The target is a tetratricopeptide repeat protein from Helicobacter pylori, or possibly one domain of it: AKGVQKDLKKALANFKRGCHLKDGASCVSLGYMYEAGMNVRQNEEEALNLYKKGCSLKEGSGCYNVAVMYYTGKGAPKDLDKATSYYKKGCALGFSGSCKILEVVGKKSDNLQDDAQNDTQDDTQ

The starting binder is a nanobody of 115 residues: QVQLQESGGGLVQAGGSLRLSCAASGSISRNAILTWYRQAPGKQREWVATMIPGGTGVYASSVEGRFTLSRDNAKNTVYLQMNSLKPEDTAVYYCNLDQNNREYWGQGTQVTVSS

Folding the sequences together gives this model.
Amino acid sequence: AKGVQKDLKKALANFKRGCHLKDGASCVSLGYMYEAGMNVRQNEEEALNLYKKGCSLKEGSGCYNVAVMYYTGKGAPKDLDKATSYYKKGCALGFSGSCKILEVVGKKSDNLQDDAQNDTQDDTQ
Amino acid sequence: QVQLQESGGGLVQAGGSLRLSCAASGSISRNAILTWYRQAPGKQREWVATMIPGGTGVYASSVEGRFTLSRDNAKNTVYLQMNSLKPEDTAVYYCNLDQNNREYWGQGTQVTVSS
Repeated sequence: AKGVQKDLKKALANFKRGCHLKDGASCVSLGYMYEAGMNVRQNEEEALNLYKKGCSLKEGSGCYNVAVMYYTGKGAPKDLDKATSYYKKGCALGFSGSCKILEVVGKKSDNLQDDAQNDTQDDTQ
Repeated sequence: QVQLQESGGGLVQAGGSLRLSCAASGSISRNAILTWYRQAPGKQREWVATMIPGGTGVYASSVEGRFTLSRDNAKNTVYLQMNSLKPEDTAVYYCNLDQNNREYWGQGTQVTVSS
């Protein structure tokens, strides 16, 4: 190995410091490390909390990741209303993926109350 | 940073099937959005289908029930299974990957459906 483990330890420390200093992008990166279990014990609930912090700091990718987690029920019970709210916030902050999801799901459903099954049913109509 | 390569296009008779592949040169994020578009000569590019995070497929009404998205994470590849093809499906098909607030496009693969 070419020091991948050492690089991950430095990245973890840097993201922790950045997030404590209110850098939203650092909070989101730290959240991803917890979601993936990268040099920390995997913890989806902690990942969600860190993504929410990034979102509150105006980092659109944080809002997007919160939305995905509520949509899929990772780190918290599935909640389509919260998912939709966070997709809207991410889109308003310029995260294009959030806007794309809203556009696609909006064409086939009024909201994200249910998962893929509802989207598939709407498509089959 | 990520390159996309479509394959699986070709000439097929109406009623036939094709499977398009979109292979990524690097990892596809857990939260990536994968979309197929198509463009016929002289027409605007048209949305076909999107795989949203969690693996859910959303389809344009013109292809619903006939086209199916799937993903092979081990191969970093997304598939579009196209059944019951019609001459109206003739187009260049493009794969689009949206991850980390960046968009990546493939070069396209031609699908031609003859009557």

The site is a largely helical surface. Target Y64, V68, Y71, I101 and V104 offer nonpolar and aromatic contacts to the binder's CDR1 and CDR2 loops, with target E35 and N65 supplying polar partners. The binder's CDR3 meets target F95, S96 and the positively charged K100, while its framework residue W47 lies against target V104, K107 and K108. Residues are numbered sequentially along each chain, without an antibody numbering scheme. Every structure and binding outcome here comes from computation, not measurement.

Each round makes replacements in the running best, which is at first the starting binder.

Round 1 tries I52L and D98E, which seem in the prediction to hurt binding badly. Binder I52 rests against target Y71 and I101, while binder D98 hydrogen-bonds to target S96 and forms a salt bridge with K100. Both replacements are conservative, one moving a branch point and the other lengthening an acid. Yet the variant cannot be placed reliably on the target, so there are no new contacts to explain the loss.

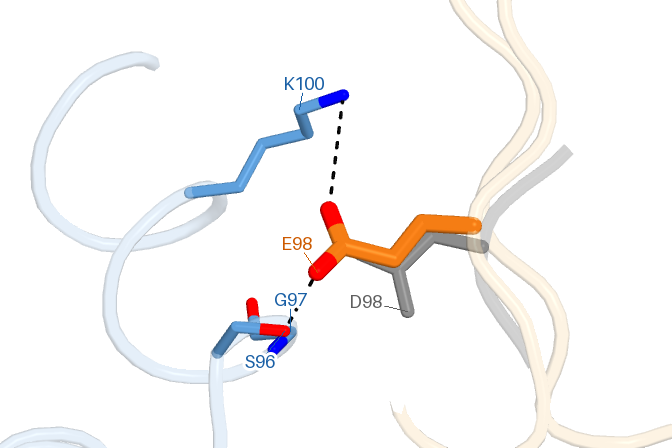
D98E is shown beside target S96, G97 and K100, with the old side chain in gray, the new one in orange and target residues in blue. Each close-up shows one of several predicted models, with close polar atoms joined by dashes; only those that persist from model to model count as bonds in the text.

In round 2, when I52V and Y59E are introduced, predicted binding is greatly weakened. Valine offers less nonpolar surface to target Y71 and I101. Binder Y59 hydrogen-bonds to target K108 through its backbone, a bond that glutamate could in principle keep. The variant's position is uncertain, and neither replacement can be singled out.

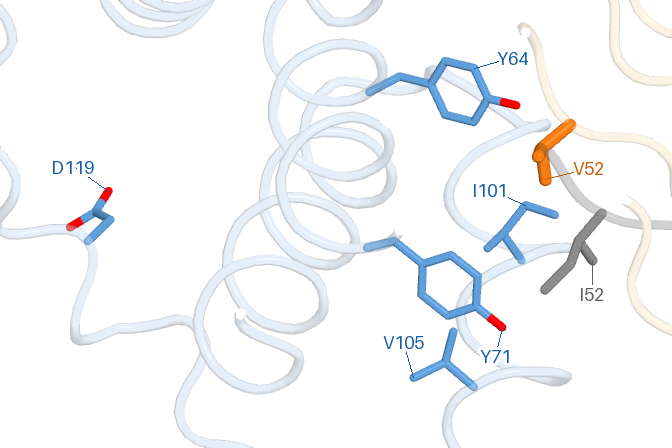
I52V is shown with target Y64, Y71, I101, V105 and D119.

Round 3 makes I33Y and T50I; relative to the running best, predicted binding deteriorates sharply. Binder I33 nestles among target Y64, G97, K100 and I101, and binder T50 touches target V104. A tyrosine ring may be too bulky for the first site, and isoleucine, though chemically suited to valine, also needs extra room. No dependable complex emerges to test either idea.

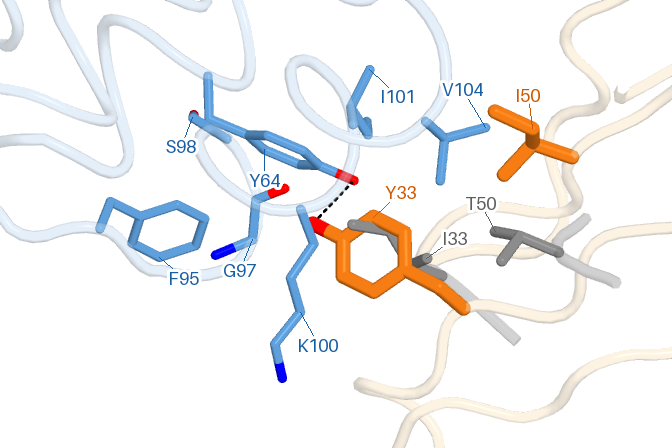
I33Y and T50I are shown with nearby target residues, including Y64, G97, K100, I101 and V104.

In round 4, the variant with I52V, N96M and N100R is modelled to bind far less favorably than the running best. Besides shortening binder residue 52, it removes the amide through which binder N96 hydrogen-bonds to target K100. Binder N100 has no stable contact to lose, but arginine adds positive charge to a loop that faces a lysine. These remain possible causes, since the binding arrangement is unresolved.

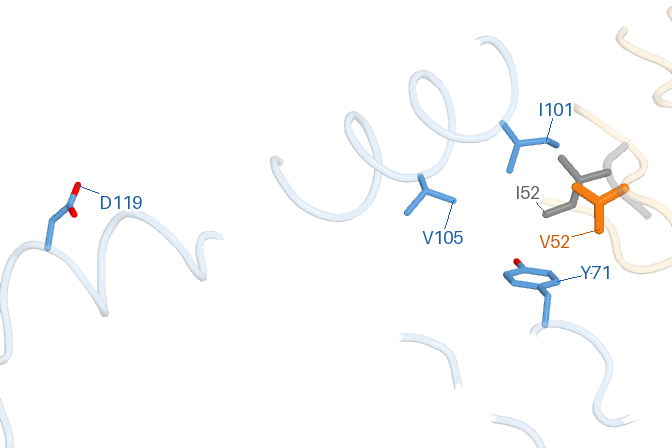
I52V is shown with target Y71, I101, V105 and D119.

When round 5 introduces I33M and Y59A, predicted binding declines steeply. Methionine stays nonpolar, but its flexible chain may fill the space between target Y64 and I101 less well than branched isoleucine. Alanine removes the ring from binder residue 59, which might help position the backbone near target K108. Again the variant finds no convincing fit.

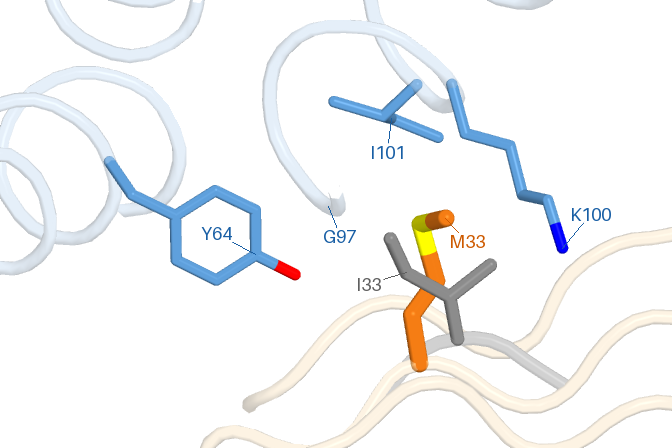
I33M is shown with target Y64, G97, K100 and I101.

Round 6 tries I33H, Y59L and N96Y, which appear computationally to do severe harm. Histidine puts a polar ring at the largely nonpolar contact of binder I33, leucine replaces the tyrosine whose backbone meets target K108, and a bulky ring replaces the small amide bonded to target K100. The complex is too uncertain to apportion the loss, and the starting binder remains the running best.

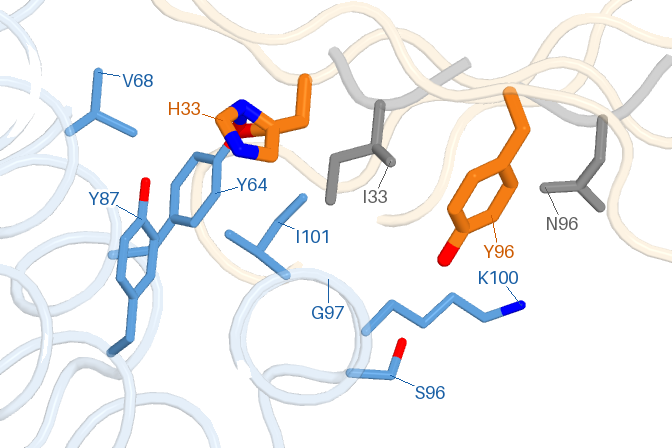
I33H and N96Y are shown with nearby target residues, including Y64, S96, G97, K100 and I101.

In round 7, when R30H, A32P and I52L are introduced, predicted binding is greatly improved. Binder R30 formed a salt bridge with target E35; histidine hydrogen-bonds to that glutamate and also lies against target Y32, so one compact ring serves a polar and an aromatic neighbor. Binder A32 had no stable contact, and proline only grazes target Y64, so any benefit may come from stiffening CDR1. Binder L52 keeps the contacts with target Y71 and I101. Elsewhere, binder N101 gains a hydrogen bond to the backbone of target G94, and binder Y59 loses its bond to target K108.

All three replacements are carried forward, and the credit belongs to the set. I52L also appeared in round 1, which shows why a losing combination does not condemn each of its members.

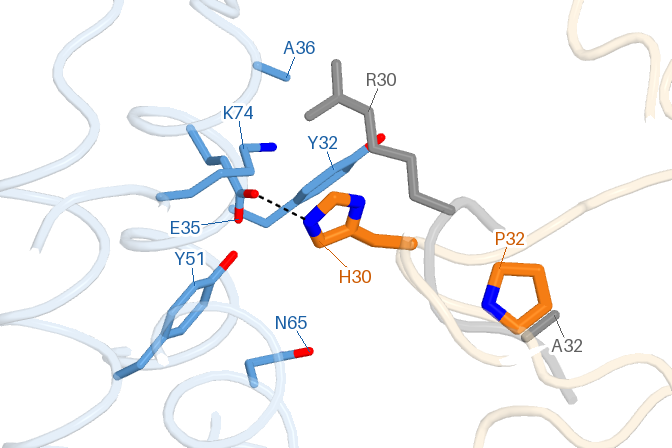
R30H and A32P are shown with nearby target residues, including Y32, E35 and N65.

Round 8 makes D98P and N100K; against the new running best, predicted binding falls markedly. Binder P98 touches target S96, G97 and K100 but cannot keep the aspartate's salt bridge. Binder residue 100, which only brushed target F95, now hydrogen-bonds through its backbone to target S96, as do binder Q99 and R102. Binder Y37 gains a bond to target K100, but binder N96 loses its own, and binder N101 leaves target G94 and F95. The new hydrogen bonds apparently do not repay the lost charge pairing and loop contacts.

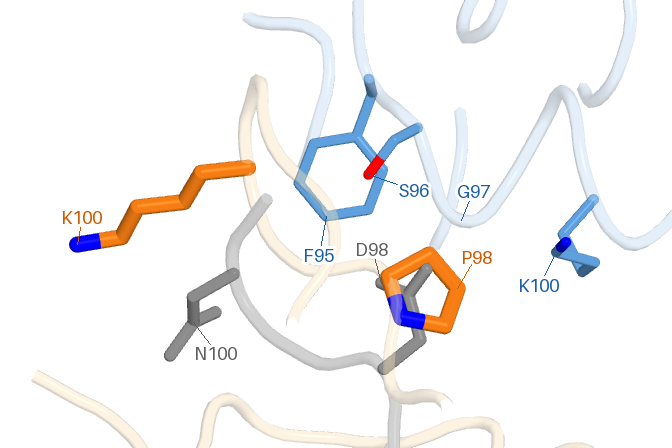
D98P and N100K are shown with target F95, S96, G97 and K100.

In round 9, the modelled variant with N31D, T35I and T50D binds much less favorably than the running best. Binder N31 touches target Y64 and V68, hydrogen-bonds to N65, and bonds through its backbone to Y64. Aspartate keeps its shape but cannot donate a side-chain hydrogen bond. Binder T35 only skims target K100, while D50 would bring a charge against nonpolar target V104. Shielding such charges from water is costly, a plausible explanation that the uncertain placement leaves unconfirmed.

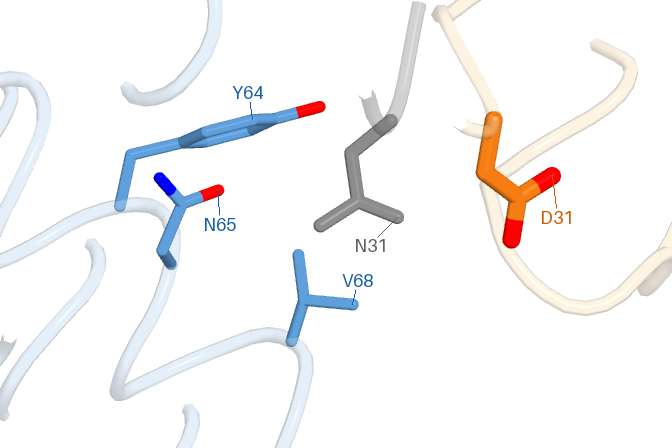
N31D is shown with target Y64, N65 and V68, with the variant laid onto the earlier design's pose.

When round 10 introduces I33L and N100F, predicted binding drops heavily. Binder L33 still meets target G97, K100 and I101, but loses Y64. Binder F100 makes only the glancing contact with target F95 that asparagine made, and binder D98 no longer nestles against target K100. Leucine and isoleucine are the same size, so the lost tyrosine contact suggests that branching matters here, although the phenylalanine may share responsibility.

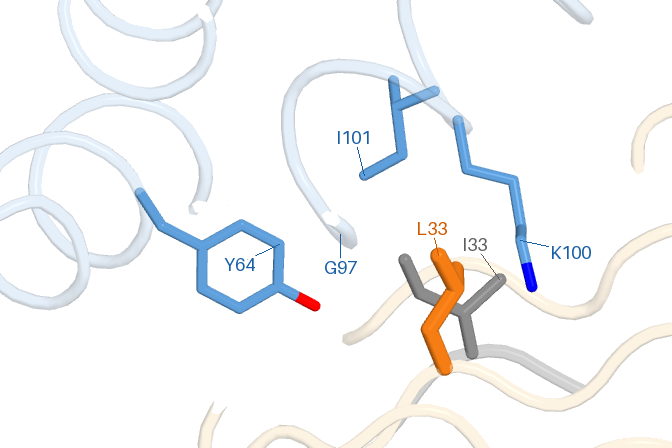
I33L is shown with target Y64, G97, K100 and I101.

Round 11 tries T50Y and Y59Q, which seem from the prediction to hurt binding considerably. Binder Y59 now has no persistent target contact, whereas binder T50 sits against target V104, where a large ring may not fit. The model gives no trustworthy view of the new contacts.

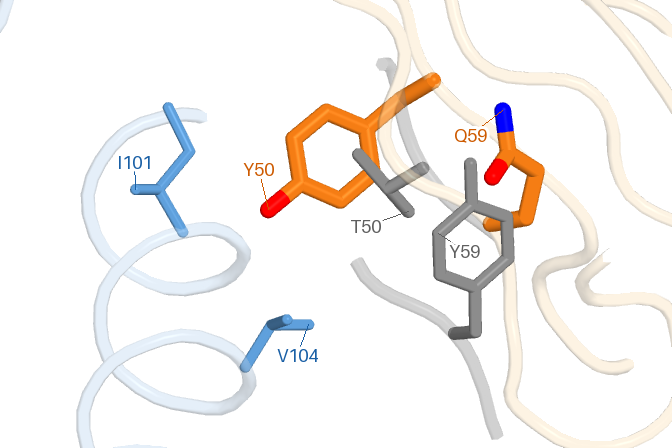
T50Y and Y59Q are shown with target I101 and V104.

In round 12, when T56F and Y59Q are introduced, predicted binding is weakened. Binder T56 barely reaches target Y71, and phenylalanine makes a fuller contact with it. Binder residue 59 has no lasting contact before or after, so the contacts do not explain the decline. The milder loss with the same Y59Q does suggest that T50Y contributed to the larger one in round 11.

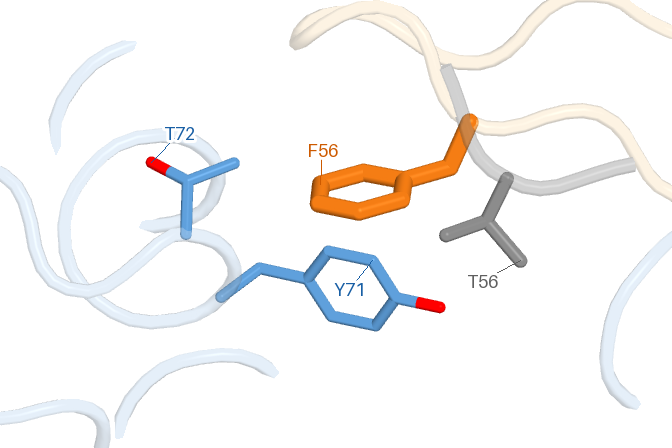
T56F is shown with target Y71 and T72.

Round 13 makes N31L, I33Y and D98S; relative to the running best, predicted binding deteriorates drastically. Leucine cannot reproduce the side-chain hydrogen bond from binder N31 to target N65, tyrosine again enlarges binder residue 33, and serine cannot form a salt bridge with target K100. Several anchors change together, and the variant has no well-defined position on the target.

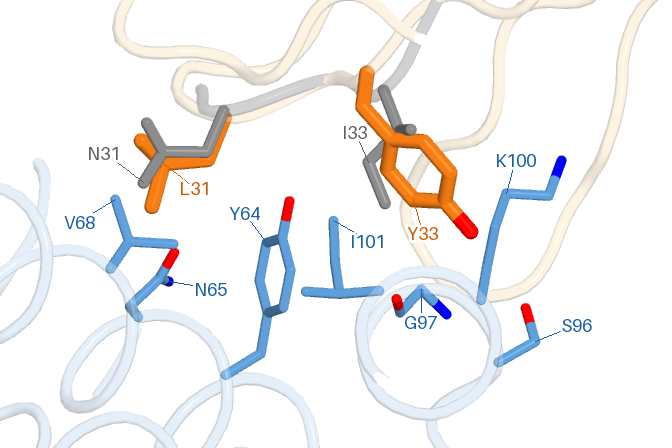
I33Y and N31L are shown with target residues including Y64, N65, V68, K100 and I101, with the variant laid onto the earlier design's pose.

In round 14, the variant with P32R and P53R is computed to bind far less favorably than the running best. Binder P32 lightly touches target Y64, and binder P53 rests on target V68. Long, charged arginines could both loosen the loops and suit this nonpolar surface poorly, though no reliable structure is available to show it.

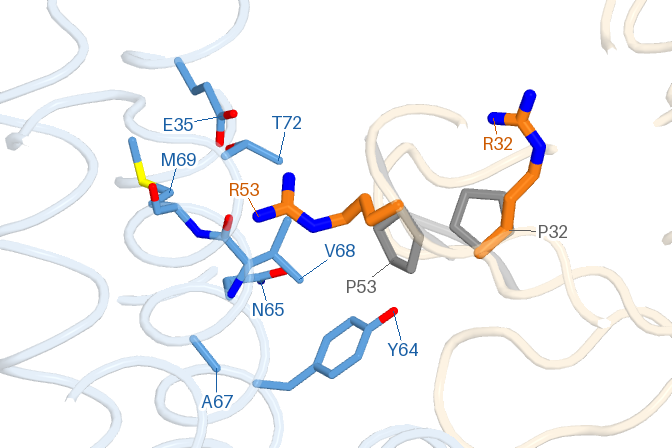
P53R and P32R are shown with target residues including E35, Y64, N65 and V68, with the variant laid onto the earlier design's pose.

When round 15 introduces D98E and R102V, predicted binding improves. In the running best, binder D98 contacts target K100 and forms a salt bridge with it. Glutamate keeps that bridge, touches and hydrogen-bonds to target S96, and bonds to the backbone of target G97, probably helped by its longer reach. Binder residue 102 makes no consistent contact as arginine or valine, though removing a positive charge from this loop may help. Both replacements are carried forward. D98E was part of a large loss in round 1, so its value may depend on the surrounding sequence.

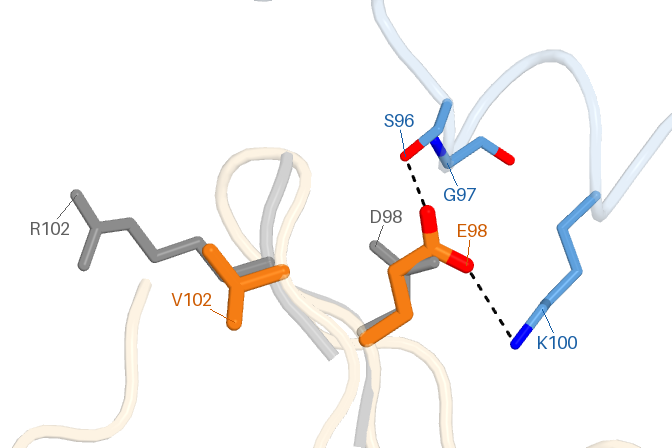
D98E and R102V are shown with target S96, G97 and K100.

Round 16 tries N31G, T50E and E98K, which appear in the model to damage binding severely. Glycine removes the side chain that meets target Y64, N65 and V68. Glutamate brings a charge toward target V104, and lysine turns the attraction to target K100 into a likely repulsion. With no credible complex, these effects cannot be separated.

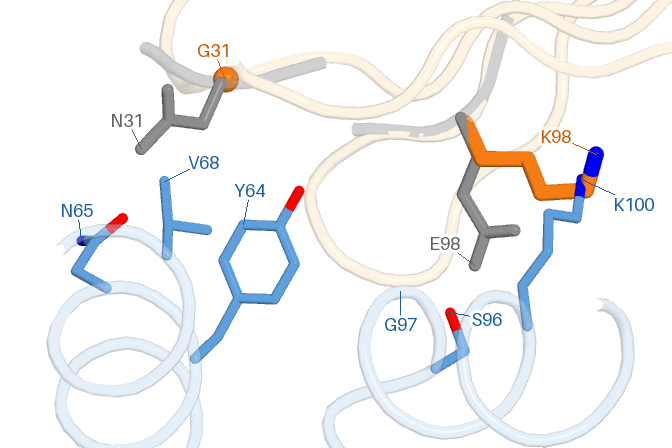
E98K and N31G are shown with target Y64, N65, V68, S96, G97 and K100, with the variant laid onto the earlier design's pose.

The best design overall comes from round 15 and carries R30H, A32P, I52L, D98E and R102V. Its interface is modelled with confidence, and it is predicted to bind far better than the start: QVQLQESGGGLVQAGGSLRLSCAASGSISHNPILTWYRQAPGKQREWVATMLPGGTGVYASSVEGRFTLSRDNAKNTVYLQMNSLKPEDTAVYYCNLEQNNVEYWGQGTQVTVSS

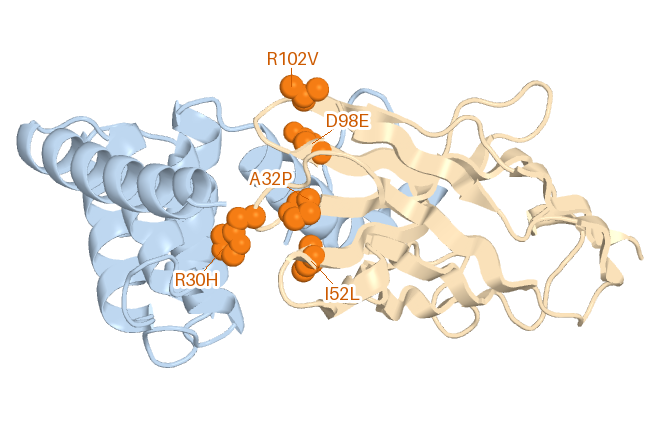
The whole final complex is shown with the target in pale blue, the binder in pale orange and the side chains that differ from the start as orange spheres.

For this target, the predictions favor a closely fitted nonpolar center with polar anchors around it. In the center, binder I33 sits among target Y64, G97, K100 and I101, binder L52 meets target Y71, and binder P53 meets target V68 and I101. Binder W47, T50 and V58 cover target V104. Every variant that replaces binder I33 or T50 fares much worse, which argues for keeping a compact, branched, uncharged side chain at each, although none of these replacements is tested alone.

In CDR1, the favored combination has histidine at 30 for target Y32 and E35, a neutral amide at 31 for target N65, and proline at 32. In CDR3, binder E98 and E103 supply acids for target K100, binder N96 adds a hydrogen bond to it, and binder N101 engages target G94, F95 and S96. Binder framework residue E64 also pairs with target K108. The predictions discourage extra bulk or charge in the nonpolar center, loss of the amide at binder 31 or the acid at binder 98, and added positive charge in the loop facing target K100.